# Fitting a helical minibinder to shikimate kinase

A protein surface made of small aliphatic side chains and exposed backbone poses a double problem. A binder must cover the nonpolar patches closely, yet give hydrogen-bond partners to any polar groups it shields from water. The site considered here, on shikimate kinase from Gordonia humi, is such a surface, formed by helices and an adjoining loop.

Target sequence: MTSRPAVVLTGFMGSGKSTVGRALGALGLDFVDTDAEIERRAGRTIPEIFAADGEDGFRAIEADTVRDVLATSRGIVALGGGSPTVPAIREALTGHHVVYLEIGPDDGYERVSGSDRPMLADPDPRARYAAILASRVDAYRAVAAQTVDAARPVAQIVAEIIEGLPNSGWTPYRPSDAPLQGENS

Starting binder, 64 residues: MSEEIRRELQRIRKRLMIIKVLTKMYAEDYEENPEKSAEGIREIVETLRRLIPKLLAILDAMEQ

Backbone model:
Amino acid sequence: MTSRPAVVLTGFMGSGKSTVGRALGALGLDFVDTDAEIERRAGRTIPEIFAADGEDGFRAIEADTVRDVLATSRGIVALGGGSPTVPAIREALTGHHVVYLEIGPDDGYERVSGSDRPMLADPDPRARYAAILASRVDAYRAVAAQTVDAARPVAQIVAEIIEGLPNSGWTPYRPSDAPLQGENS
Amino acid sequence: MSEEIRRELQRIRKRLMIIKVLTKMYAEDYEENPEKSAEGIREIVETLRRLIPKLLAILDAMEQ
Repeated sequence: MTSRPAVVLTGFMGSGKSTVGRALGALGLDFVDTDAEIERRAGRTIPEIFAADGEDGFRAIEADTVRDVLATSRGIVALGGGSPTVPAIREALTGHHVVYLEIGPDDGYERVSGSDRPMLADPDPRARYAAILASRVDAYRAVAAQTVDAARPVAQIVAEIIEGLPNSGWTPYRPSDAPLQGENS
Repeated sequence: MSEEIRRELQRIRKRLMIIKVLTKMYAEDYEENPEKSAEGIREIVETLRRLIPKLLAILDAMEQ
């Protein structure tokens, strides 16, 4: 039998996927951010990958990385904000417990304002943020088994996610992989 | 009867999972937000107060 993540988190930039995913790690579940995994495998940042390979090249790397992570993780996986727009990724998500962290354009923009994001390099970054979010909402909803309001405090978000978990098909991942071996070769 | 007991234990399990996550979060945030952490711990105490009678009722049902 192959491994499956206990939870897959999706949502646009500013929705708090990393914060929520790390909090859920208290259940003994390893956390994987697929954007961080892409950068680790490529040895380059995502902006550098875009500059060198374009969006199509990045999305191909992204699809391969997400497929691998979904096949090996037993914990929490956070997807990049554009992942659900990629048809191969939507197909790979079939049957997974995907949680959409929903955030409105104003709250989401305030969380990322002041960051250096190429997608927001625009004379009106707030309007750009809102436009990109609006173009993706259908993709987020289409892959989600559960939608939660990410504007709420993290304590309430994680409680709702746990309440929505299926009662079968998952077991907390023991942190014994780290302390018992001392290294994960 | 045993199906009802199983369902209730599963509900309790989820409540305990939530408590596990929240206690870690409040321990990490305490120095920055002590009043918010205390409020969160108070809510956990109230949850535990409700769980104890449910567990006692389950135990009684198992021992009949």

All structures and outcomes described here are computational predictions, and none rests on a binding measurement.

The binder meets the target with its first helix. Binder M17, I18, V21, L22 and M25 cover a nonpolar strip that includes target A23, L27, V154, A155, V158, A159, I162 and W170. At one end, binder K14 hydrogen-bonds to the target loop, and binder R15 forms a salt bridge with target E163. Each candidate is made from, and compared with, the best design so far, called the parent. All mutations are in the binder.

## 1. M17E+M25N

This pair is predicted to be severely damaging. In the parent, M17 lies against target L27, I162 and W170, while M25 covers target A23, V154 and A155. The candidate has no reliable binding pose. A carboxylate and an amide are costly to strip of water, and these nonpolar patches probably offer little in return, although the mutations cannot be judged separately.

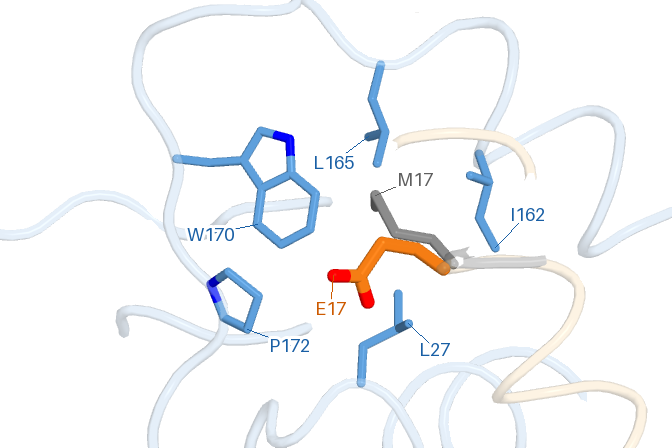
M17E is overlaid on the parent's pose near target L27, I162 and W170, with the old side chain gray, the new one orange and target residues blue. The close-ups each come from a single predicted structure, whose polar contacts are dashed; the description keeps to bonds found in a majority of the models.

## 2. Q10I+R13Y+M17I

Heavy damage is predicted for this combination. I10 still touches target N167, Y13 rests on target W170 and P172, which R13 only grazed, and I17 keeps methionine's partners. Binder K20 and V21 also gain contact with target A26. However, binder R15 loses its salt bridge to target E163, and K14 stops packing against that residue. These losses may outweigh the added contact.

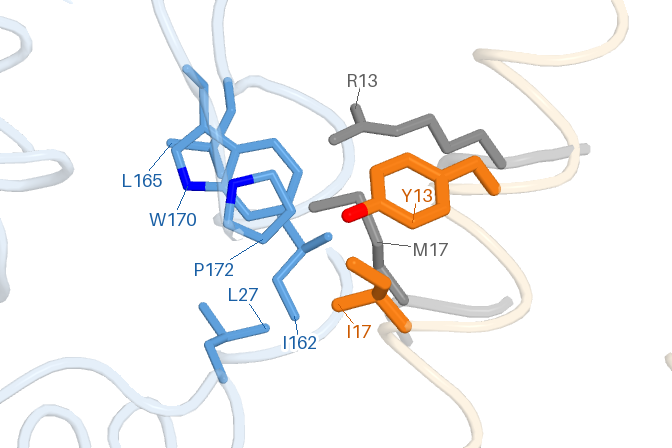
M17I and R13Y are shown with target L27, I162, W170 and P172.

## 3. R13Y+I18F

The candidate's mutations are predicted to be highly damaging, and no dependable pose emerges. R13 is peripheral in the parent, but I18 sits closely against target A159, I162 and E163. A rigid phenyl ring may be too bulky there, though its effect is not separated from that of the tyrosine.

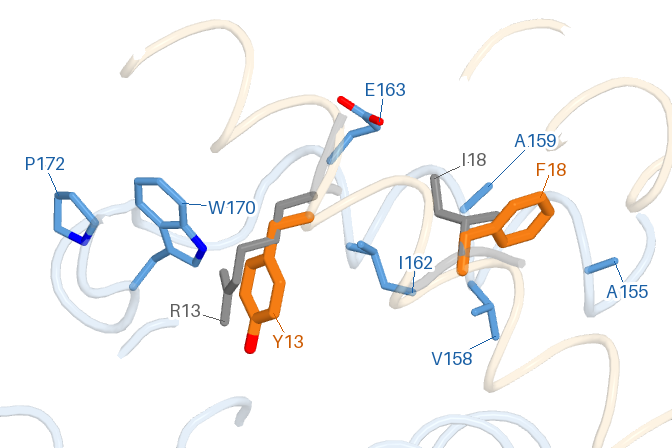
I18F and R13Y appear beside target A159, I162, E163, W170 and P172.

## 4. R15F+M17I+I18Q

Together these mutations are predicted to be very damaging. R15F removes the charge paired with target E163, M17I reshapes the side chain facing target L27, I162 and W170, and I18Q puts an amide against target A159 and I162. Any of these could contribute, and the modelled complex is too uncertain to show which does.

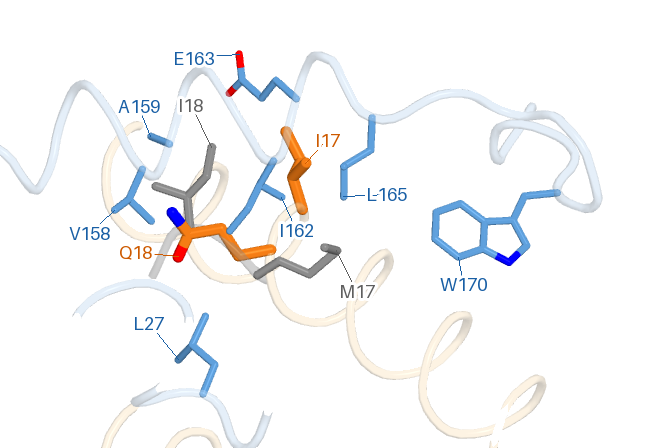
I18Q and M17I are shown near target L27, A159, I162 and E163.

## 5. Q10E+R13D+M17V

This set is predicted to be strongly damaging. E10 hydrogen-bonds to target N167, but D13 loses arginine's slight contact with target W170 and P172. V17 retains methionine's partners, while binder V21 shifts from target A23 to A26. The shorter valine may fill its space less well, and the added negative charge may be unwelcome near target E163.

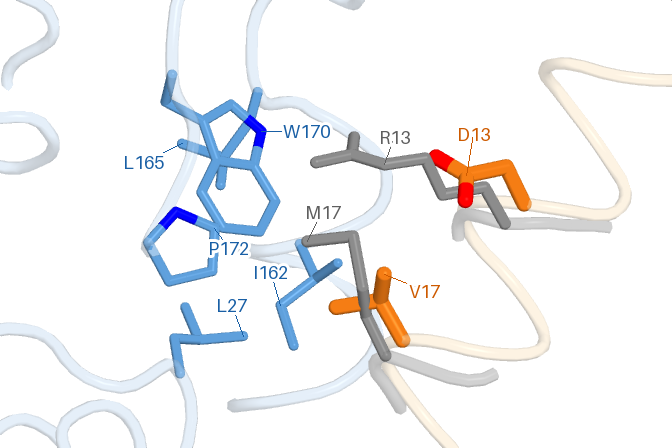
M17V and R13D are drawn with target L27, I162, W170 and P172.

## 6. K20Q+E46A

These mutations are predicted to be tolerated, with no clear change, so the parent stays. K20 only brushes target A26 and L27, whereas Q20 hydrogen-bonds to the A26 backbone and packs against L27. Position 46, on the second helix, makes no lasting target contact with either residue. A new hydrogen bond need not bring a net gain, since it replaces bonds to water.

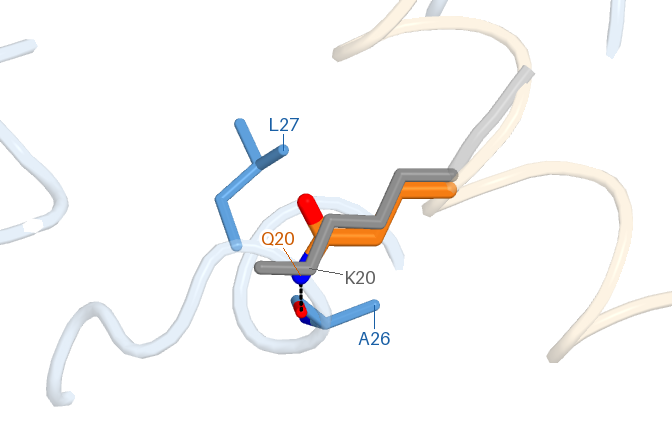
K20Q is shown next to target A26 and L27.

## 7. K14R+V21I+K24W

The prediction for this trio is damaging, though less so than for the earlier losses. R14 extends lysine's backbone hydrogen bonds to target I162 and P166. I21 adds target L24 and I162 to valine's partners, and W24 spreads from target A26 onto R22 and A23. Binder Q10 loses its contact with target N167. The mostly richer contacts do not explain the decline, but they show that enlarging side chains does not guarantee a better design.

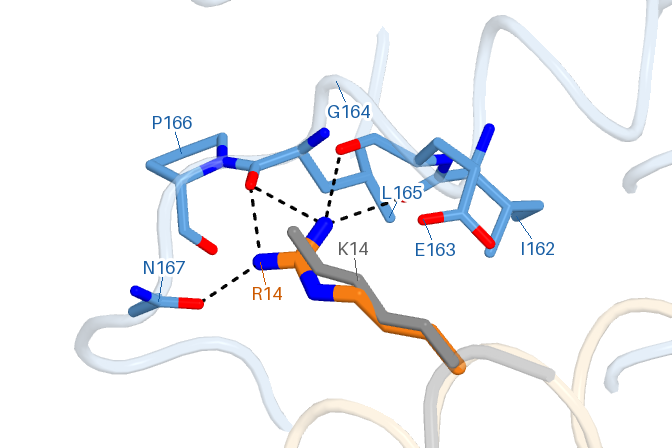
K14R is shown among target I162, E163, L165, P166 and N167.

## 8. R13Y+K14M+M17I

This combination is predicted to be tolerated, giving no advance on the parent, and the binder adopts a different pose. M14 cannot make lysine's side-chain hydrogen bonds and instead packs on target I162 and P172. I17 now only skims target L27 and P172, and Y13 lightly touches target Y173.

R13Y and M17I also occur in the much poorer candidate 2, so their effect appears to depend on context. Because the binder has moved, this result does not show that K14 is dispensable in the original pose.

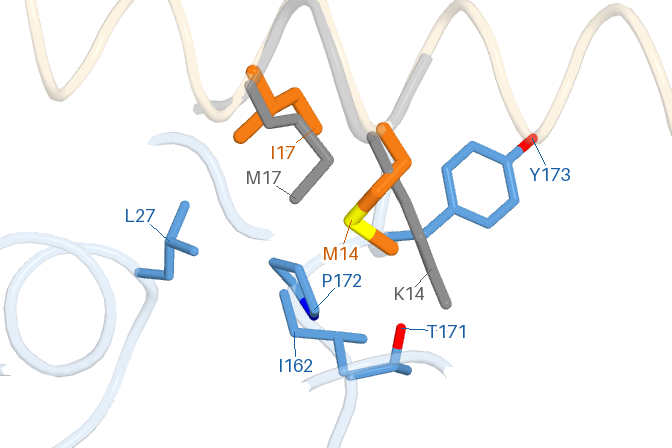
K14M and M17I are shown near target L27, I162, P172 and Y173, with the old binder overlaid on the new pose.

## 9. Q10V+K20R

The pair is predicted to be tolerated without benefit, and the starting design remains the parent. V10 touches target N167 as glutamine did. R20, like Q20 in candidate 6, hydrogen-bonds to the backbone of target A26 and packs on L27. Position 20 thus seems to accept a long hydrogen-bond donor, whether charged or neutral.

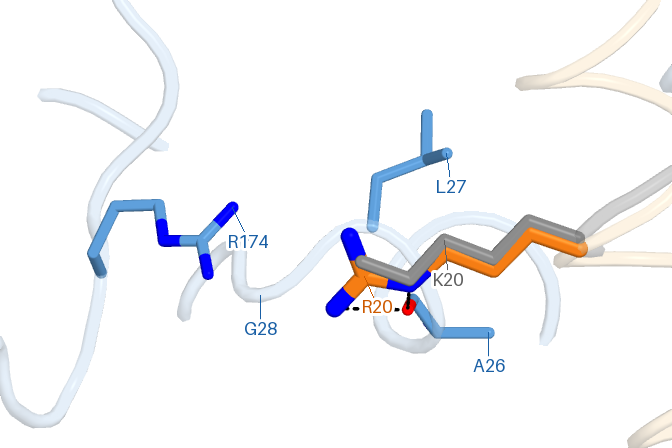
K20R is drawn beside target A26 and L27.

## 10. K20Q+L22H+Y30M

These mutations are predicted to be advantageous, and the candidate becomes the parent. Q20 again engages target A26 and L27. H22 preserves leucine's packing on target A155 and adds a hydrogen bond to its backbone, as an imidazole can offer both a flat face and a polar nitrogen. Position 30 has no steady target contact before or after.

Since K20Q brought no gain in candidate 6, L22H is a plausible contributor, but no candidate tests it alone.

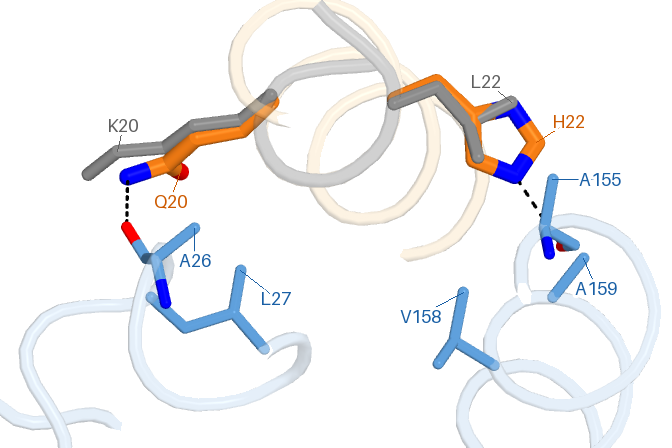
K20Q and L22H are shown with target A26, L27 and A155.

## 11. M25I+M62I

No clear change is predicted: the mutations are tolerated but not carried forward. In the new parent, M25 touches target V154 and A155, and I25 reaches A23 as well. Isoleucine keeps the nonpolar character that this patch appears to suit. Position 62, on the second helix, stays out of the interface.

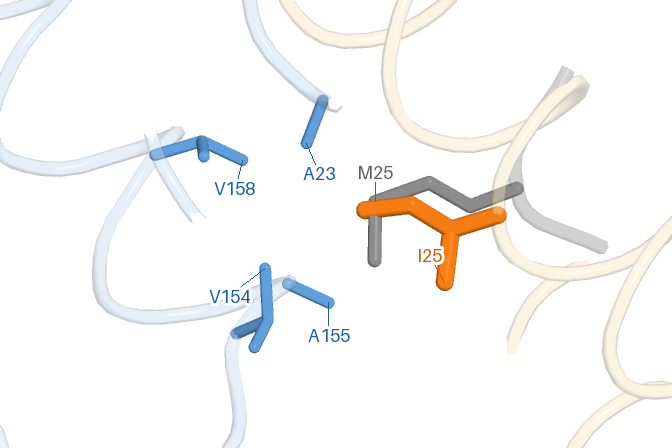
M25I is shown against target A23, V154 and A155.

## 12. S2T+M25I

This pair is also predicted to be tolerated, leaving the parent in place. I25 again adds target A23 to its contacts with V154 and A155, and binder Y26 now packs on A155. Neither serine nor threonine at position 2 engages the target. The extra packing yields no evident advantage.

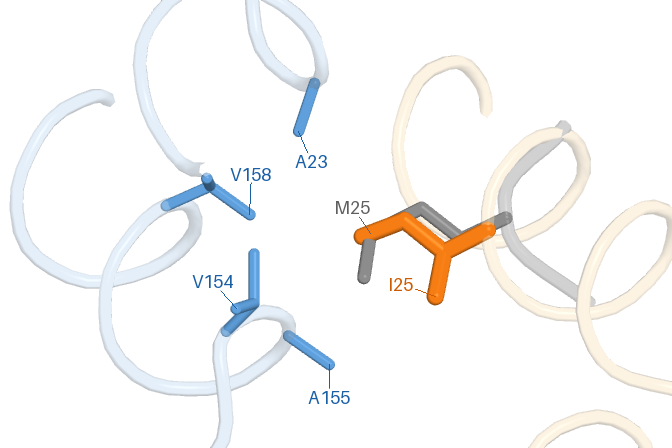
M25I appears with target A23, V154, A155 and V158.

## 13. R15E+V21L

These mutations are predicted to be severely damaging, with no credible pose remaining. R15E replaces the salt-bridge partner of target E163 with a like charge, which should repel it. V21L puts a longer side chain where valine fits among target A23, L27 and V158. Repulsion, crowding or both could be responsible.

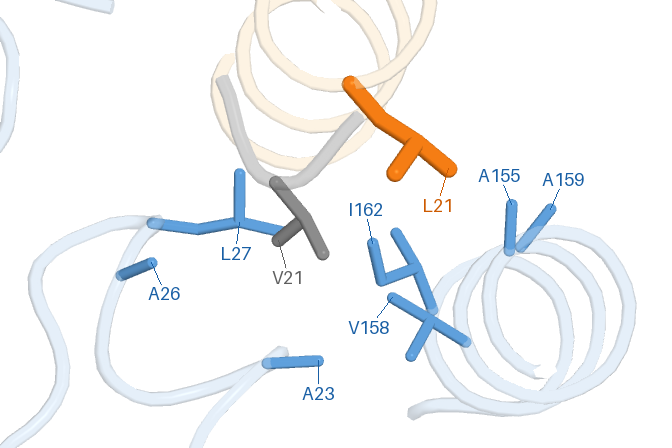
V21L is shown amid target A23, L27 and V158.

## 14. R15N+Q20S+V21L

The model predicts this set to be highly damaging and cannot place the binder with confidence. N15 lacks the charge that paired with target E163, and S20 is probably too short to reproduce glutamine's contacts with target A26 and L27. L21 may again crowd valine's site. As in candidate 13, positions 15 and 21 change together, so their effects remain entangled.

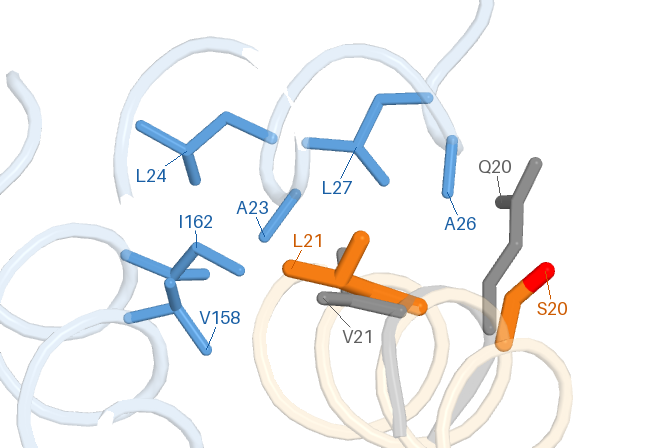
V21L and Q20S are overlaid on the parent's pose near target A23, A26, L27 and V158.

## 15. M25I+K36V

This pair is predicted to be advantageous, and both mutations pass into the new parent. I25 covers target A23 in addition to V154 and A155, and binder Y26 gains contact with A155. Position 36, on the second helix, makes no persistent target contact as lysine or valine.

Candidate 12 made the same new contacts without improving, so they do not explain the gain. K36V may act indirectly through the binder's own structure, but this is conjecture.

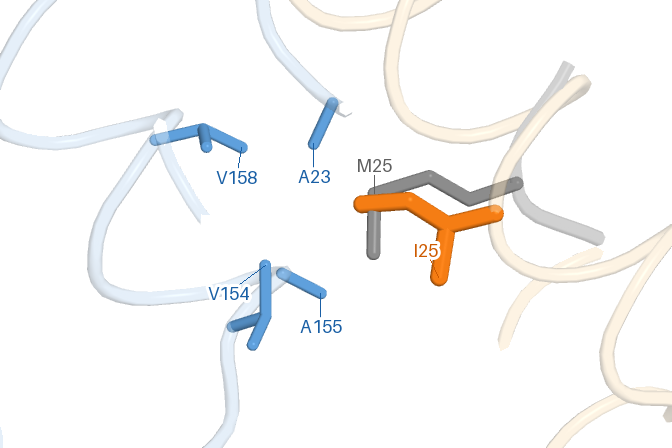
M25I is drawn facing target A23, V154 and A155.

## 16. R13H+K24F+L56K

The combination is predicted to be damaging and is not retained. H13 loses arginine's faint contact with target T171 and P172, while F24 touches target A23 as well as A26. Binder Q10 gains a hydrogen bond to target N167 and V21 reaches target I162, but K14 stops packing on target L165. Position 56 lies outside the interface, where exchanging leucine for lysine might disturb the binder's own packing. The cause is unresolved.

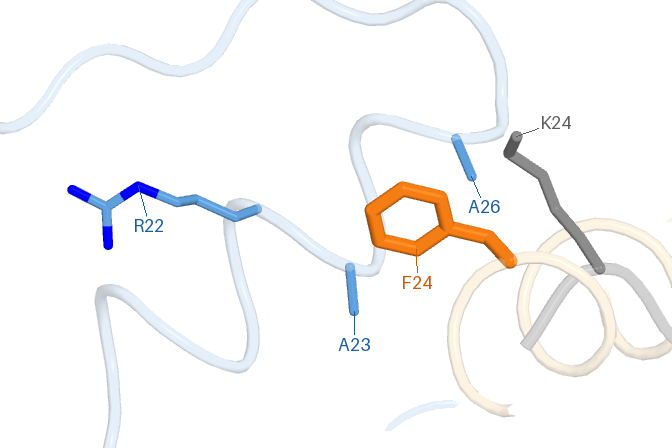
K24F is shown beside target R22, A23 and A26.

## The resulting design

The best design is candidate 15, which carries K20Q+L22H+M25I+Y30M+K36V. It is predicted to improve on the starting binder, and its interface is modelled with confidence.

Final sequence: MSEEIRRELQRIRKRLMIIQVHTKIYAEDMEENPEVSAEGIREIVETLRRLIPKLLAILDAMEQ

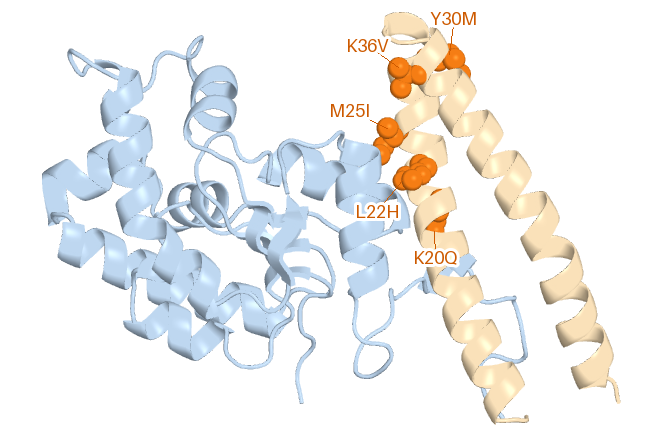
The whole final complex is shown with the target pale blue, the binder pale orange and the side chains that differ from the start as orange spheres.

## What the target asks of a binder

The predictions favor a helix with a closely fitted nonpolar center. Binder M17 covers target L27, I162 and W170, I18 meets target A159 and I162, and V21 sits among target A23, L27 and V158. Methionine or isoleucine serves at binder position 25, over target V154 and A155.

Around this center, they favor polar side chains that reach the target backbone: K14 to target E163 and L165, Q20 to target A26, and H22 to target A155. Arginine is also accepted at position 20. R15 is best kept, since every candidate replacing it fares much worse, although its salt bridge is not among the final model's contacts.

The changes to avoid are polar residues at positions 17, 18 and 25, larger residues at 18 and 21, and aromatic rings in place of K24. Shortening or branching M17 never brings a gain. Each of these cautions comes from combined mutations, so it marks a predicted risk without establishing the effect of any single residue.